A leucine on a loop of the target, a cyclase, lay in the middle of this site. It was followed by a glycine and a proline, with a short helix to one side and charged strand residues to the other. The binder was a 93-residue minibinder. All structures and all changes in binding described here came from computation, not from experiment.

Target sequence: MPYLLVRHKVADFSNWKPIFDEHEPTRANAGSQGGLLFRSVDDPNEVFVLLEWDAQSRAREFAQSEDLRQAMDRAGVLGPPDVYFMDIVERLPA

Starting binder: NNSNLTIEEVADLLRDAFQLLYEGAKSGSEGDMLEAKRRLLDVARRVFDDPAKRQRFLDHADWNKFRLEKVKNEKGRKLAQKIVDGLIELMTQ

Predicted complex (target, then binder):
């Protein structure tokens, strides 16, 4: 199952989050199956977005899209994101 | 100790300085933009001879060149763009 992990720092999480939420239909139409949003406990403006995708090619296309770049700029992302394309190997038990 | 910046410490300095540049461009604060330039030149000198850190500098500069295109304040935008273009030229030799 394809996954995309994006890490970046933002100027202000409270300003970033609504713009991220508004972008959800665009992610869904691009092939996102949902995921998890994380904040660093040591830096509340460091965010990690883990998204499941229907195909790695669609995750790569989305990650490089002009629409995402414009959304990140509008949302106050402070520098180039770190981006990882991954396949799930196992869901670990508790 | 000033010569031993980690890649993440370099990125932190760049984020702070480029944010000051960006906010200065938006507000038209030449003072803020020139202070940002001073900080960015200091980072440039400290990382110039380290290829990985130099590339990190260039990646952040390219990101901020893109951000600046959307700044509505024309005078601030143009000064900030000139600063970023000069830094990219400096760091690409």
């Amino acid at each position: 199952m394809p996954y995309l992990l994006v890490r970046h720092k933002v100027a202000d999480f409270s300003n970033w989050k609504p713009i991220f939420d508004e972008h959800e239909p665009t992610r869904a139409n691009a092939g996102s199956q949902g995921g998890l949003l994380f904040r660093s406990v040591d830096d509340p403006n460091e965010v990690f977005v883990l998204l499941e995708w229907d195909a790695q090619s669609r995750a790569r296309e989305f990650a490089q899209s002009e629409d995402l770049r414009q959304a990140m700029d509008r949302a106050g992302v402070l520098g180039p994101p770190d981006v990882y394309f991954m396949d799930i190997v196992e869901r670990l038990p508790a | 100790n000033n010569s031993n910046l980690t890649i993440e410490e370099v990125a932190d300095l760049l984020r702070d300085a480029f944010q000051l540049l960006y906010e200065g461009a938006k507000s038209g604060s030449e003072g803020d933009m020139l202070e940002a330039k001073r900080r960015l030149l200091d980072v440039a000198r400290r990382v110039f001879d380290d290829p990985a850190k130099r590339q990190r500098f260039l990646d952040h500069a390219d990101w901020n060149k893109f951000r600046l295109e959307k700044v509505k304040n024309e005078k601030g935008r143009k000064l900030a763009q000139k600063i970023v273009d000069g830094l990219i030229e400096l760091m690409t030799q």

In the starting model, the binder's third helix laid His60 and Trp63 against that loop, which included Val77, Leu78, Gly79 and Pro80. The binder's Phe66 rested on the target helix, where its Arg67 also paired with Asp73. From the binder's first helix, Glu8 and Asp12 formed salt bridges with the target's Arg7 and Lys9, respectively. Each mutant was built on the working design, the best one so far, and compared with it.

The first mutant had tyrosine in place of Asn64, a third-helix residue that only grazed the target's Leu78. It was predicted to gain a great deal of affinity and became the working design. The tyrosine also touched Leu78 only lightly, while the binder's Lys70 gained a hydrogen bond to the target's Gln70 and Trp63 lost contact with the target's Pro81. An aromatic ring may suit a leucine neighbor better than a small amide does, but the contacts did not account for so large a gain.

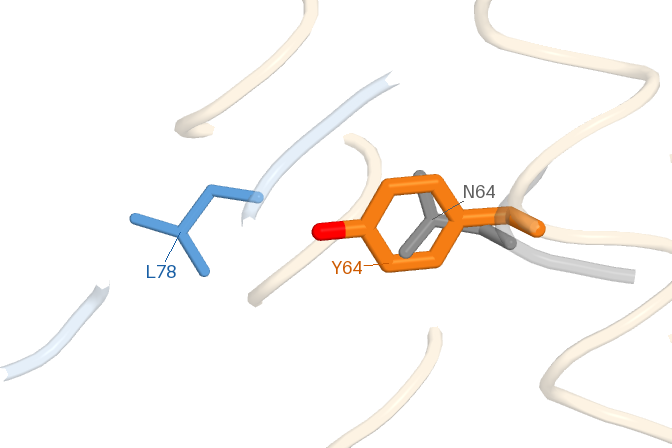
Tyrosine (orange) in place of Asn64 (gray), beside the target's Leu78 (blue). The close-ups each come from a single predicted structure, whose polar contacts are dashed; the discussion ignores those that don't recur across predictions.

Asparagine in place of Ser29 altered a binder loop that had no lasting contact with the target. The prediction classed it as neutral, and it was not kept. The asparagine made no steady contact either, as expected of a polar exchange away from the interface.

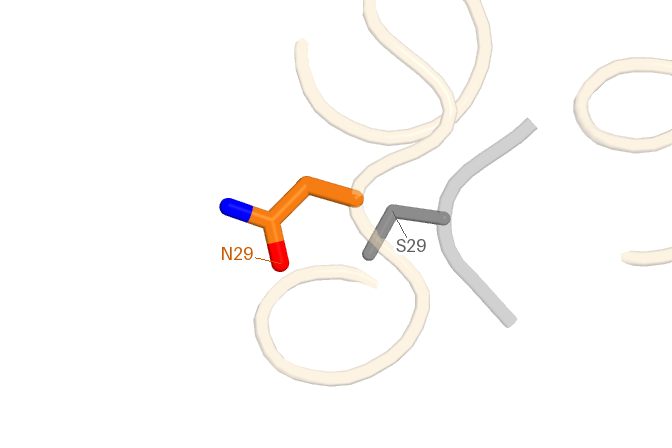
Asparagine in place of Ser29, with no target residue near enough to show.

Leucine in place of Tyr22 removed a first-helix ring that brushed the target's Asp73. The replacement seemed to do nothing to predicted binding and was set aside. Leucine did not stay in touch with the target, so the tyrosine's glancing contact was probably worth little.

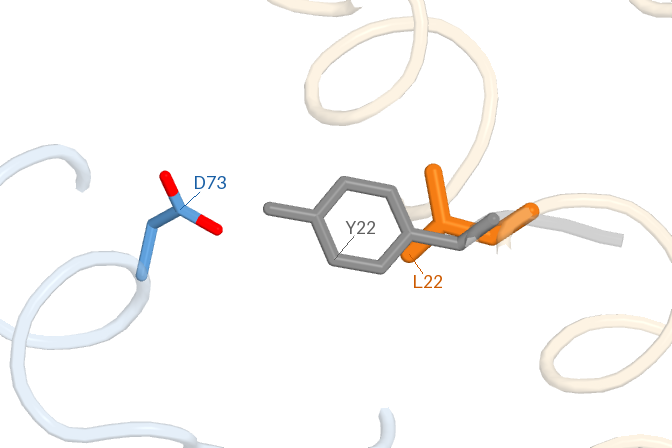
Leucine in place of Tyr22, near the target's Asp73.

Threonine in place of Arg15 shortened a first-helix side chain that lay against the target's Leu78 and Lys9, close to the lysine's like charge. The computed effect was neutral, and arginine stayed. Threonine kept the Leu78 contact and shed the repulsion. Tyr64 gained a hydrogen bond to the Leu78 backbone, but Glu8 lost its salt bridge to the target's Arg7, so gains and losses may have canceled.

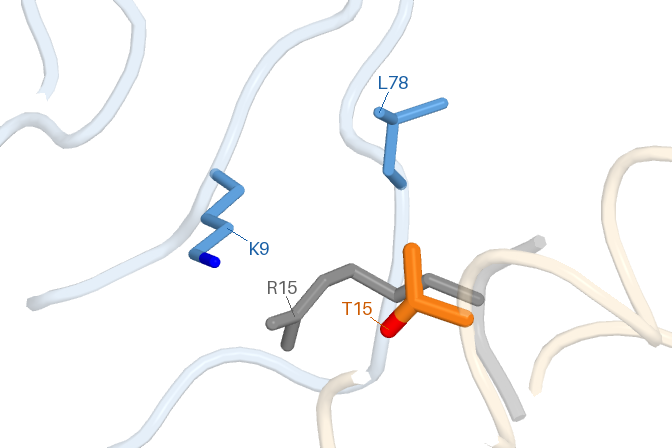
Threonine in place of Arg15, with the target's Lys9 and Leu78.

Valine in place of Tyr22 came together with aspartate in place of Phe66. The tyrosine had skimmed the target's Asp73, and the phenylalanine had covered Arg69, Gln70 and Asp73 on the target helix. Under this pair, predicted affinity went down, and both were dropped. Valine made no steady contact, and aspartate traded the broad packing for a salt bridge to Arg69. Trp63 lost its hold on the target's Met72 and the Val77 backbone, and Lys70 lost its hydrogen bond. Since position 22 had tolerated leucine, the aspartate was the likelier cause, although it was not tested alone.

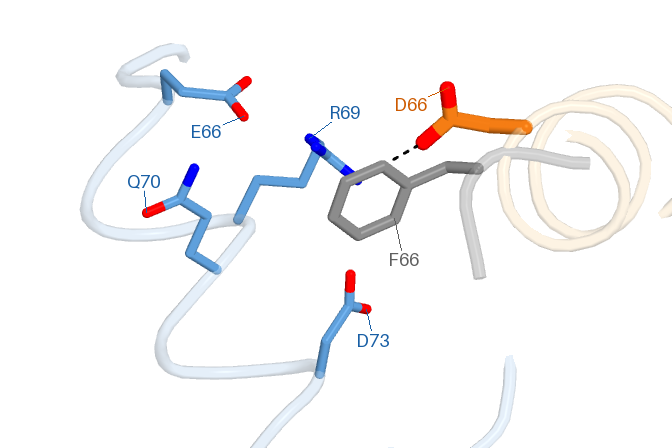
Aspartate in place of the binder's Phe66, facing the target's Glu66, Arg69, Gln70 and Asp73.

Phenylalanine in place of Tyr22 was paired with tyrosine in place of Arg67. Both original residues met the target's Asp73, the tyrosine faintly and the arginine through a salt bridge. Against the working design, this mutant was predicted to be far weaker and was discarded. The model could not place it reliably on the target, leaving no contacts to interpret. Loss of the charge pair was a plausible cause, but the replacements were not separated.

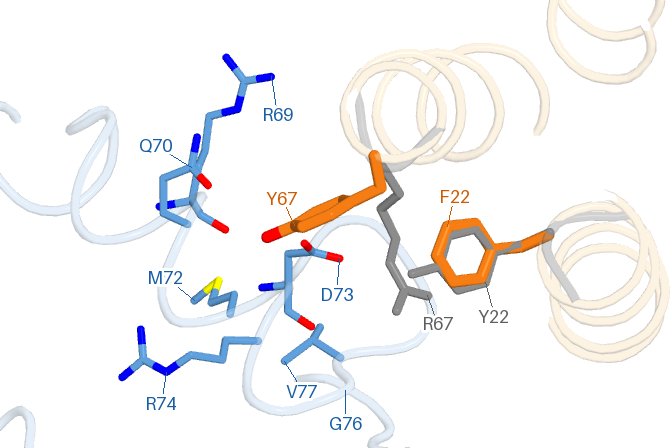
Tyrosine in place of Arg67 and phenylalanine in place of Tyr22, overlaid on the earlier design's pose near the target's Asp73 and its neighbors.

Glutamate in place of Asp59 lengthened a third-helix acid that rested against the target's Pro80. This mutant was expected to keep the same affinity and was not adopted. Glutamate touched the proline only slightly, and the binder's Arg56 came near the like charge of the target's Arg7. Neither shift appeared to matter much.

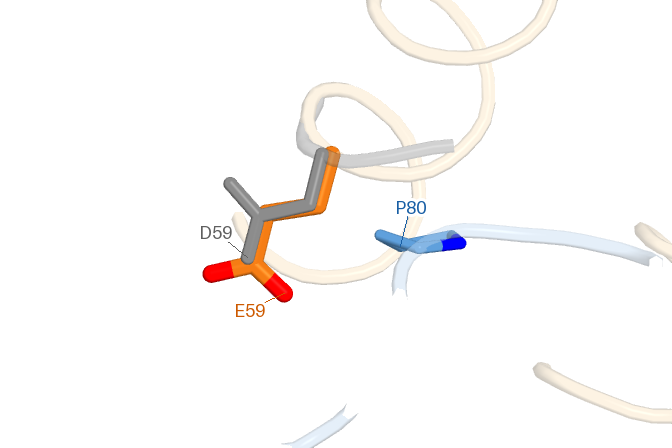
Glutamate in place of Asp59, beside the target's Pro80.

Methionine in place of Phe66 put a flexible chain where the ring had spanned the target's Arg69, Gln70 and Asp73. The prediction classed it as affinity-reducing, so phenylalanine remained. Methionine reached only Arg69, although Trp63 regained contact with the target's Pro81. Hydrophobicity alone apparently was not enough, perhaps because a flat ring can lie across several side chains of a helix at once.

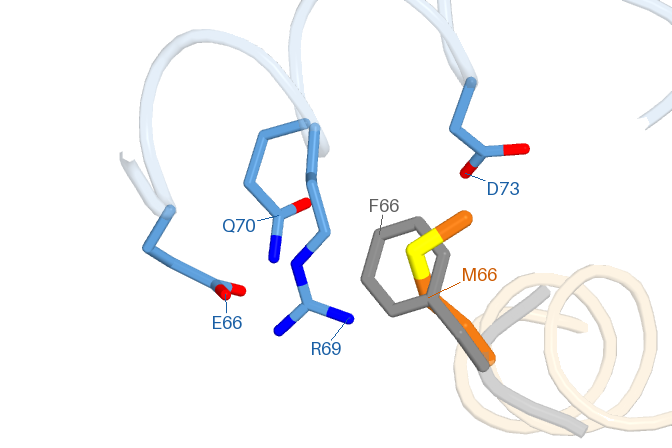
Methionine in place of the binder's Phe66, opposite the target's Glu66, Arg69, Gln70 and Asp73.

Tryptophan in place of Asp59 brought a large ring to the position adjoining the target's Pro80. It seemed to make no difference to computed binding and was left out. Tryptophan packed against the proline, as aspartate had, and found nothing more. Aromatic rings often pair well with proline, but this position appeared too peripheral to reward one.

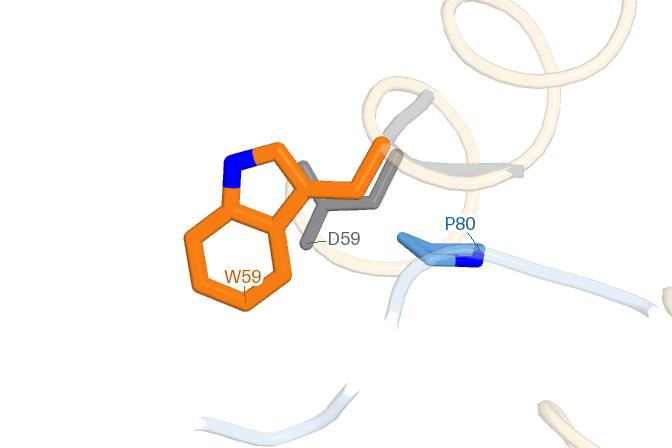
Tryptophan in place of Asp59, next to the target's Pro80.

Isoleucine in place of Tyr64 and threonine in place of Phe66 removed the rings that touched the target's Leu78 and its helix, respectively. The predicted effect was strongly unfavorable, and neither was retained. Isoleucine had no lasting target contact, and threonine offered only a hydrogen bond to Arg69. Elsewhere on the binder, Asp12 lost its salt bridge, Arg15 left Leu78 and Lys70 lost its hydrogen bond. Both new residues are β-branched and less suited to a helix, which may have compounded the lost packing, but their shares could not be told apart.

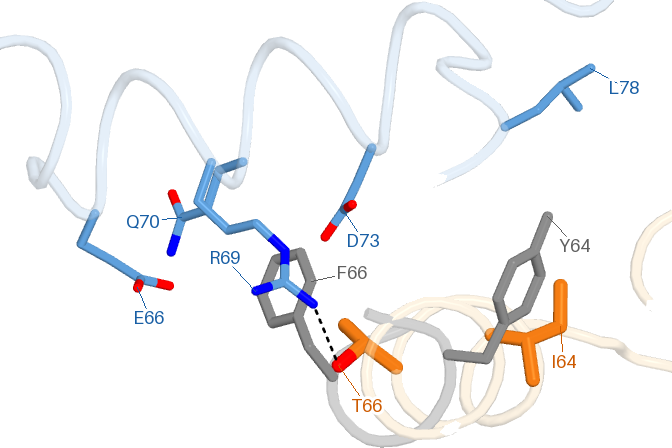
Isoleucine in place of Tyr64 and threonine in place of Phe66, with the target's Leu78, Glu66, Arg69, Gln70 and Asp73.

Lysine in place of Trp63 changed the residue that packed against the target's Met72, Val77, Gly79 and Pro80 and hydrogen-bonded to the Val77 backbone. Predicted affinity fell sharply, and tryptophan stayed. No dependable bound arrangement emerged. A thin, charged chain was presumably a poor substitute for a broad ring on this largely nonpolar patch.

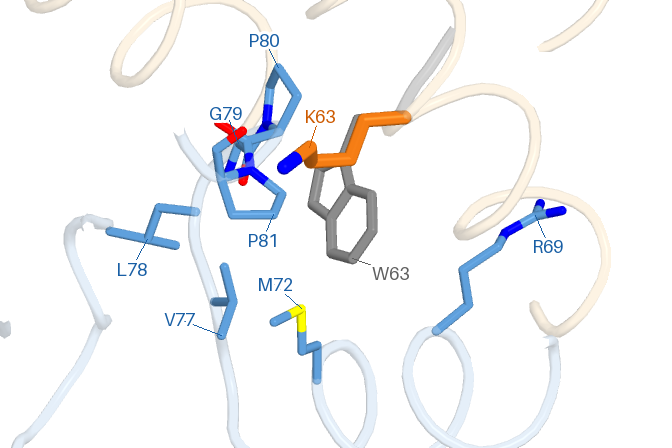
Lysine in place of Trp63, overlaid on the earlier design's pose by the target's Arg69, Met72 and the loop from Val77 to Pro81.

Leucine in place of Phe66 set a branched aliphatic group where the ring had met the target's Arg69, Gln70 and Asp73. It was modelled as weaker than the working design and was not kept. Like methionine, leucine held only Arg69 while Trp63 picked up Pro81, which reinforced the inference that the ring's breadth mattered.

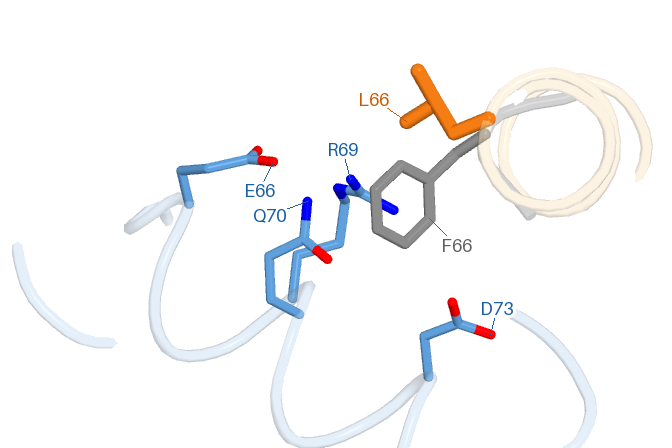
Leucine in place of the binder's Phe66, facing the target's Glu66, Arg69, Gln70 and Asp73.

Glutamate in place of Arg15 was then combined with leucine in place of Phe66. The arginine had lain against the target's Lys9 and Leu78, and the phenylalanine against its helix. This mutant was predicted to lose much affinity and was dropped. Leucine again reached only Arg69, and glutamate touched Leu78 without pairing with Lys9. Tyr64 gained its hydrogen bond to the Leu78 backbone, but the Glu8 salt bridge and the Lys70 hydrogen bond disappeared. The loss exceeded that with leucine alone, suggesting an added cost from glutamate, at least in this combination.

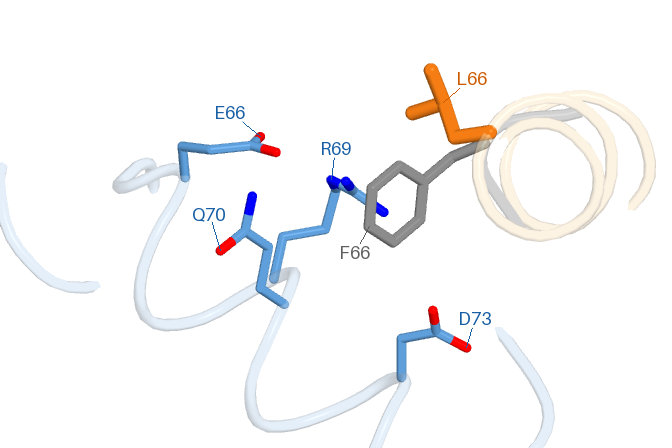
Leucine in place of Phe66 in the double mutant, with the target's Glu66, Arg69, Gln70 and Asp73.

Tyrosine in place of Trp63 offered a smaller ring to the patch formed by the target's Met72, Val77, Gly79 and Pro80. The computed result was neutral, and tryptophan was retained. Tyrosine gave up Met72 but preserved the loop packing and the hydrogen bond to the Val77 backbone, while the binder's Asp62 gained a salt bridge to the target's Arg69. Taken with the lysine result, this suggested that an aromatic ring bearing a hydrogen-bond donor met the position's needs.

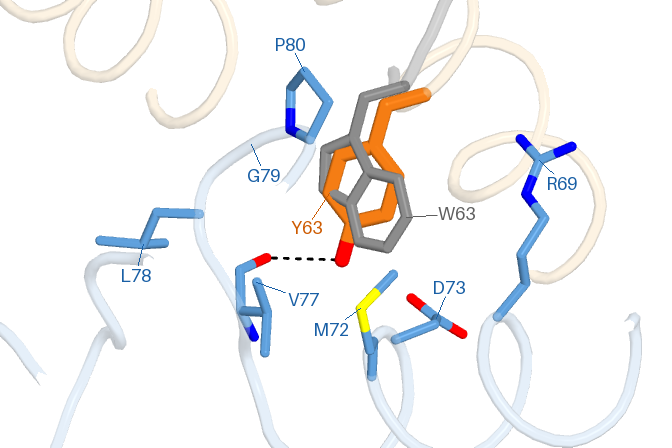
Tyrosine in place of Trp63, among the target's Arg69, Met72, Asp73 and the loop from Val77 to Pro80.

Glutamate in place of Asp59 and tryptophan in place of His60 changed neighboring residues that both leaned on the target's Pro80. The pair seemed to help predicted binding, and both entered the working design. Glutamate only grazed the proline, whereas tryptophan stretched across Leu78, Gly79 and Pro80. Tyr64 formed its hydrogen bond to the Leu78 backbone, and Asp12 lost its salt bridge to the target's Lys9. Because the glutamate had been neutral alone, the tryptophan probably supplied the gain. Glycine has no side chain, so a large ring can settle close to the loop there.

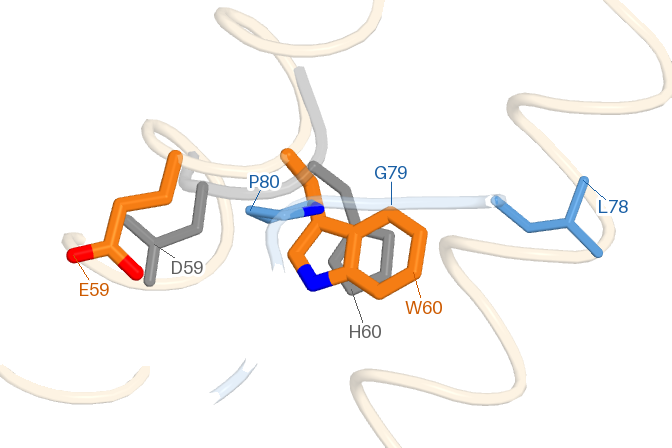
Tryptophan in place of His60 and glutamate in place of Asp59, against the target's Leu78, Gly79 and Pro80.

Glutamine in place of Arg15 removed the positive charge from a residue still touching the target's Lys9 and Leu78. The predicted effect was neutral, and the working design stood. Glutamine kept the Leu78 contact, Asp12 recovered its salt bridge, and Trp63 reached the target's Asp73. As with threonine, relieving the apparent repulsion brought no net benefit.

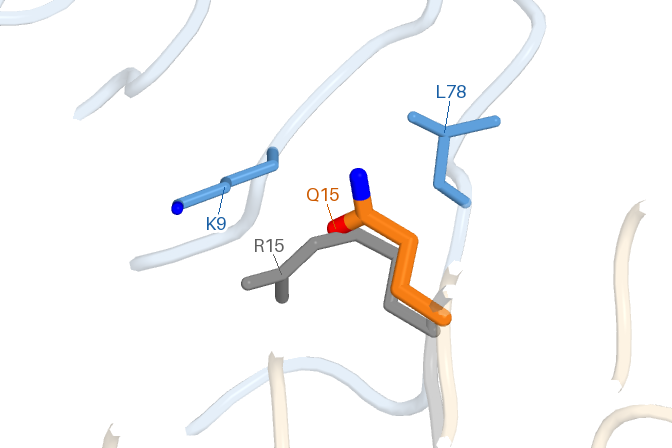
Glutamine in place of Arg15, near the target's Lys9 and Leu78.

Leucine in place of Tyr22 was tried again, now that the tyrosine had no regular contact with the target. Predicted affinity held steady, and the replacement was not kept. Leucine also stayed clear of the target, and a new hydrogen bond from the binder's Arg56 to the target's Pro80 backbone made no evident difference.

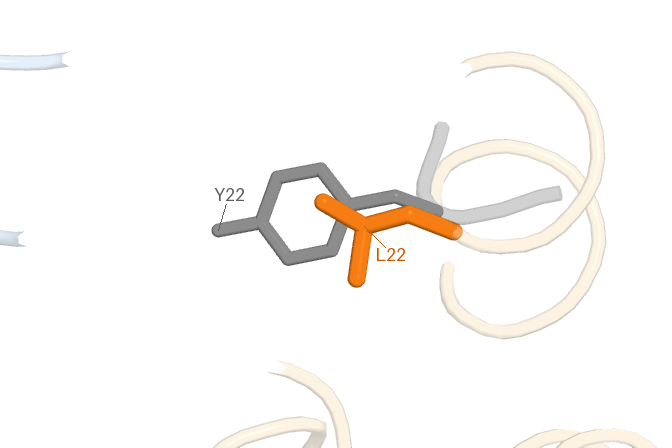
Leucine in place of Tyr22, with no target residue within drawing range.

Valine in place of Gln19 put a small nonpolar group where a first-helix amide had packed against the target's Leu78. The mutant was predicted to bind more strongly and became the working design. Valine touched Leu78 only lightly, and Trp63 lost a contact with the target's Arg69, so the contacts did not explain the gain. The smaller residue may have eased crowding around the leucine or spared the burial of a polar group.

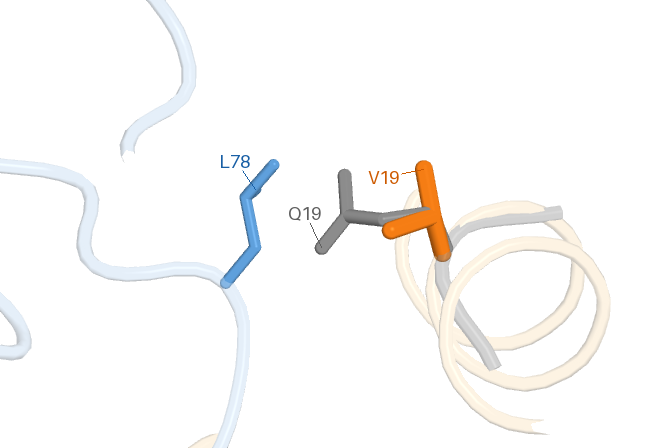
Valine in place of Gln19, beside the target's Leu78.

Glutamine in place of Tyr64 exchanged a ring that by now both packed against the target's Leu78 and hydrogen-bonded to its backbone. The prediction classed it as strongly affinity-reducing, so tyrosine stayed. Glutamine preserved the hydrogen bond but lost the packing, and Lys70 lost its bond to the target's Gln70. Added contacts from Glu59 and Trp63 to the target's prolines did not compensate. The ring therefore appeared to matter more than the backbone bond, consistent with tyrosine's earlier advantage over asparagine.

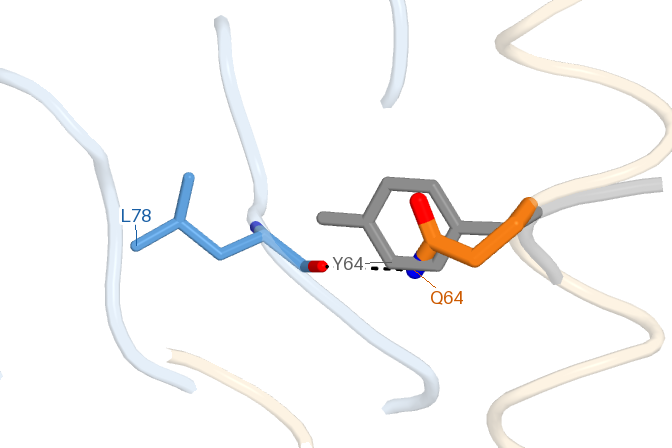
Glutamine in place of Tyr64, next to the target's Leu78.

The best design overall carried valine in place of Gln19, glutamate in place of Asp59, tryptophan in place of His60 and tyrosine in place of Asn64. It was predicted to bind far better than the starting design, with a confidently modelled interface.

Final binder: NNSNLTIEEVADLLRDAFVLLYEGAKSGSEGDMLEAKRRLLDVARRVFDDPAKRQRFLEWADWYKFRLEKVKNEKGRKLAQKIVDGLIELMTQ

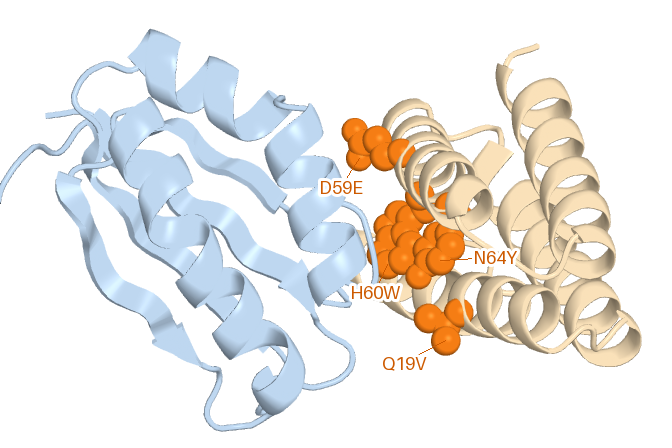
The final complex, with the target in pale blue, the binder in pale orange and the side chains that differ from the start as orange spheres.

The predictions favored a cluster of aromatic residues on the binder's third helix. Tryptophan at 60 covered the target's Leu78, Gly79 and Pro80, while tryptophan or tyrosine at 63 lay on the loop and bonded to the Val77 backbone. Tyrosine at 64 met Leu78, and phenylalanine at 66 spanned the target's Arg69, Gln70 and Asp73. On the first helix, valine was preferred to glutamine at 19, beside Leu78.

Charge pairs bordered this cluster in the final model, joining the binder's Arg67 and Lys70 to the target's Asp73, Glu8 to Arg7, and Arg56 to Asp82. Arg67 looked worth keeping, although it was never changed alone. Positions 22, 29 and 59 were indifferent to the single replacements tried, and position 15 accepted threonine or glutamine, though glutamate was suspect. Above all, the predictions argued against lysine at 63 and against giving up the rings at 64 and 66, even for a side chain that offered a hydrogen bond or a salt bridge.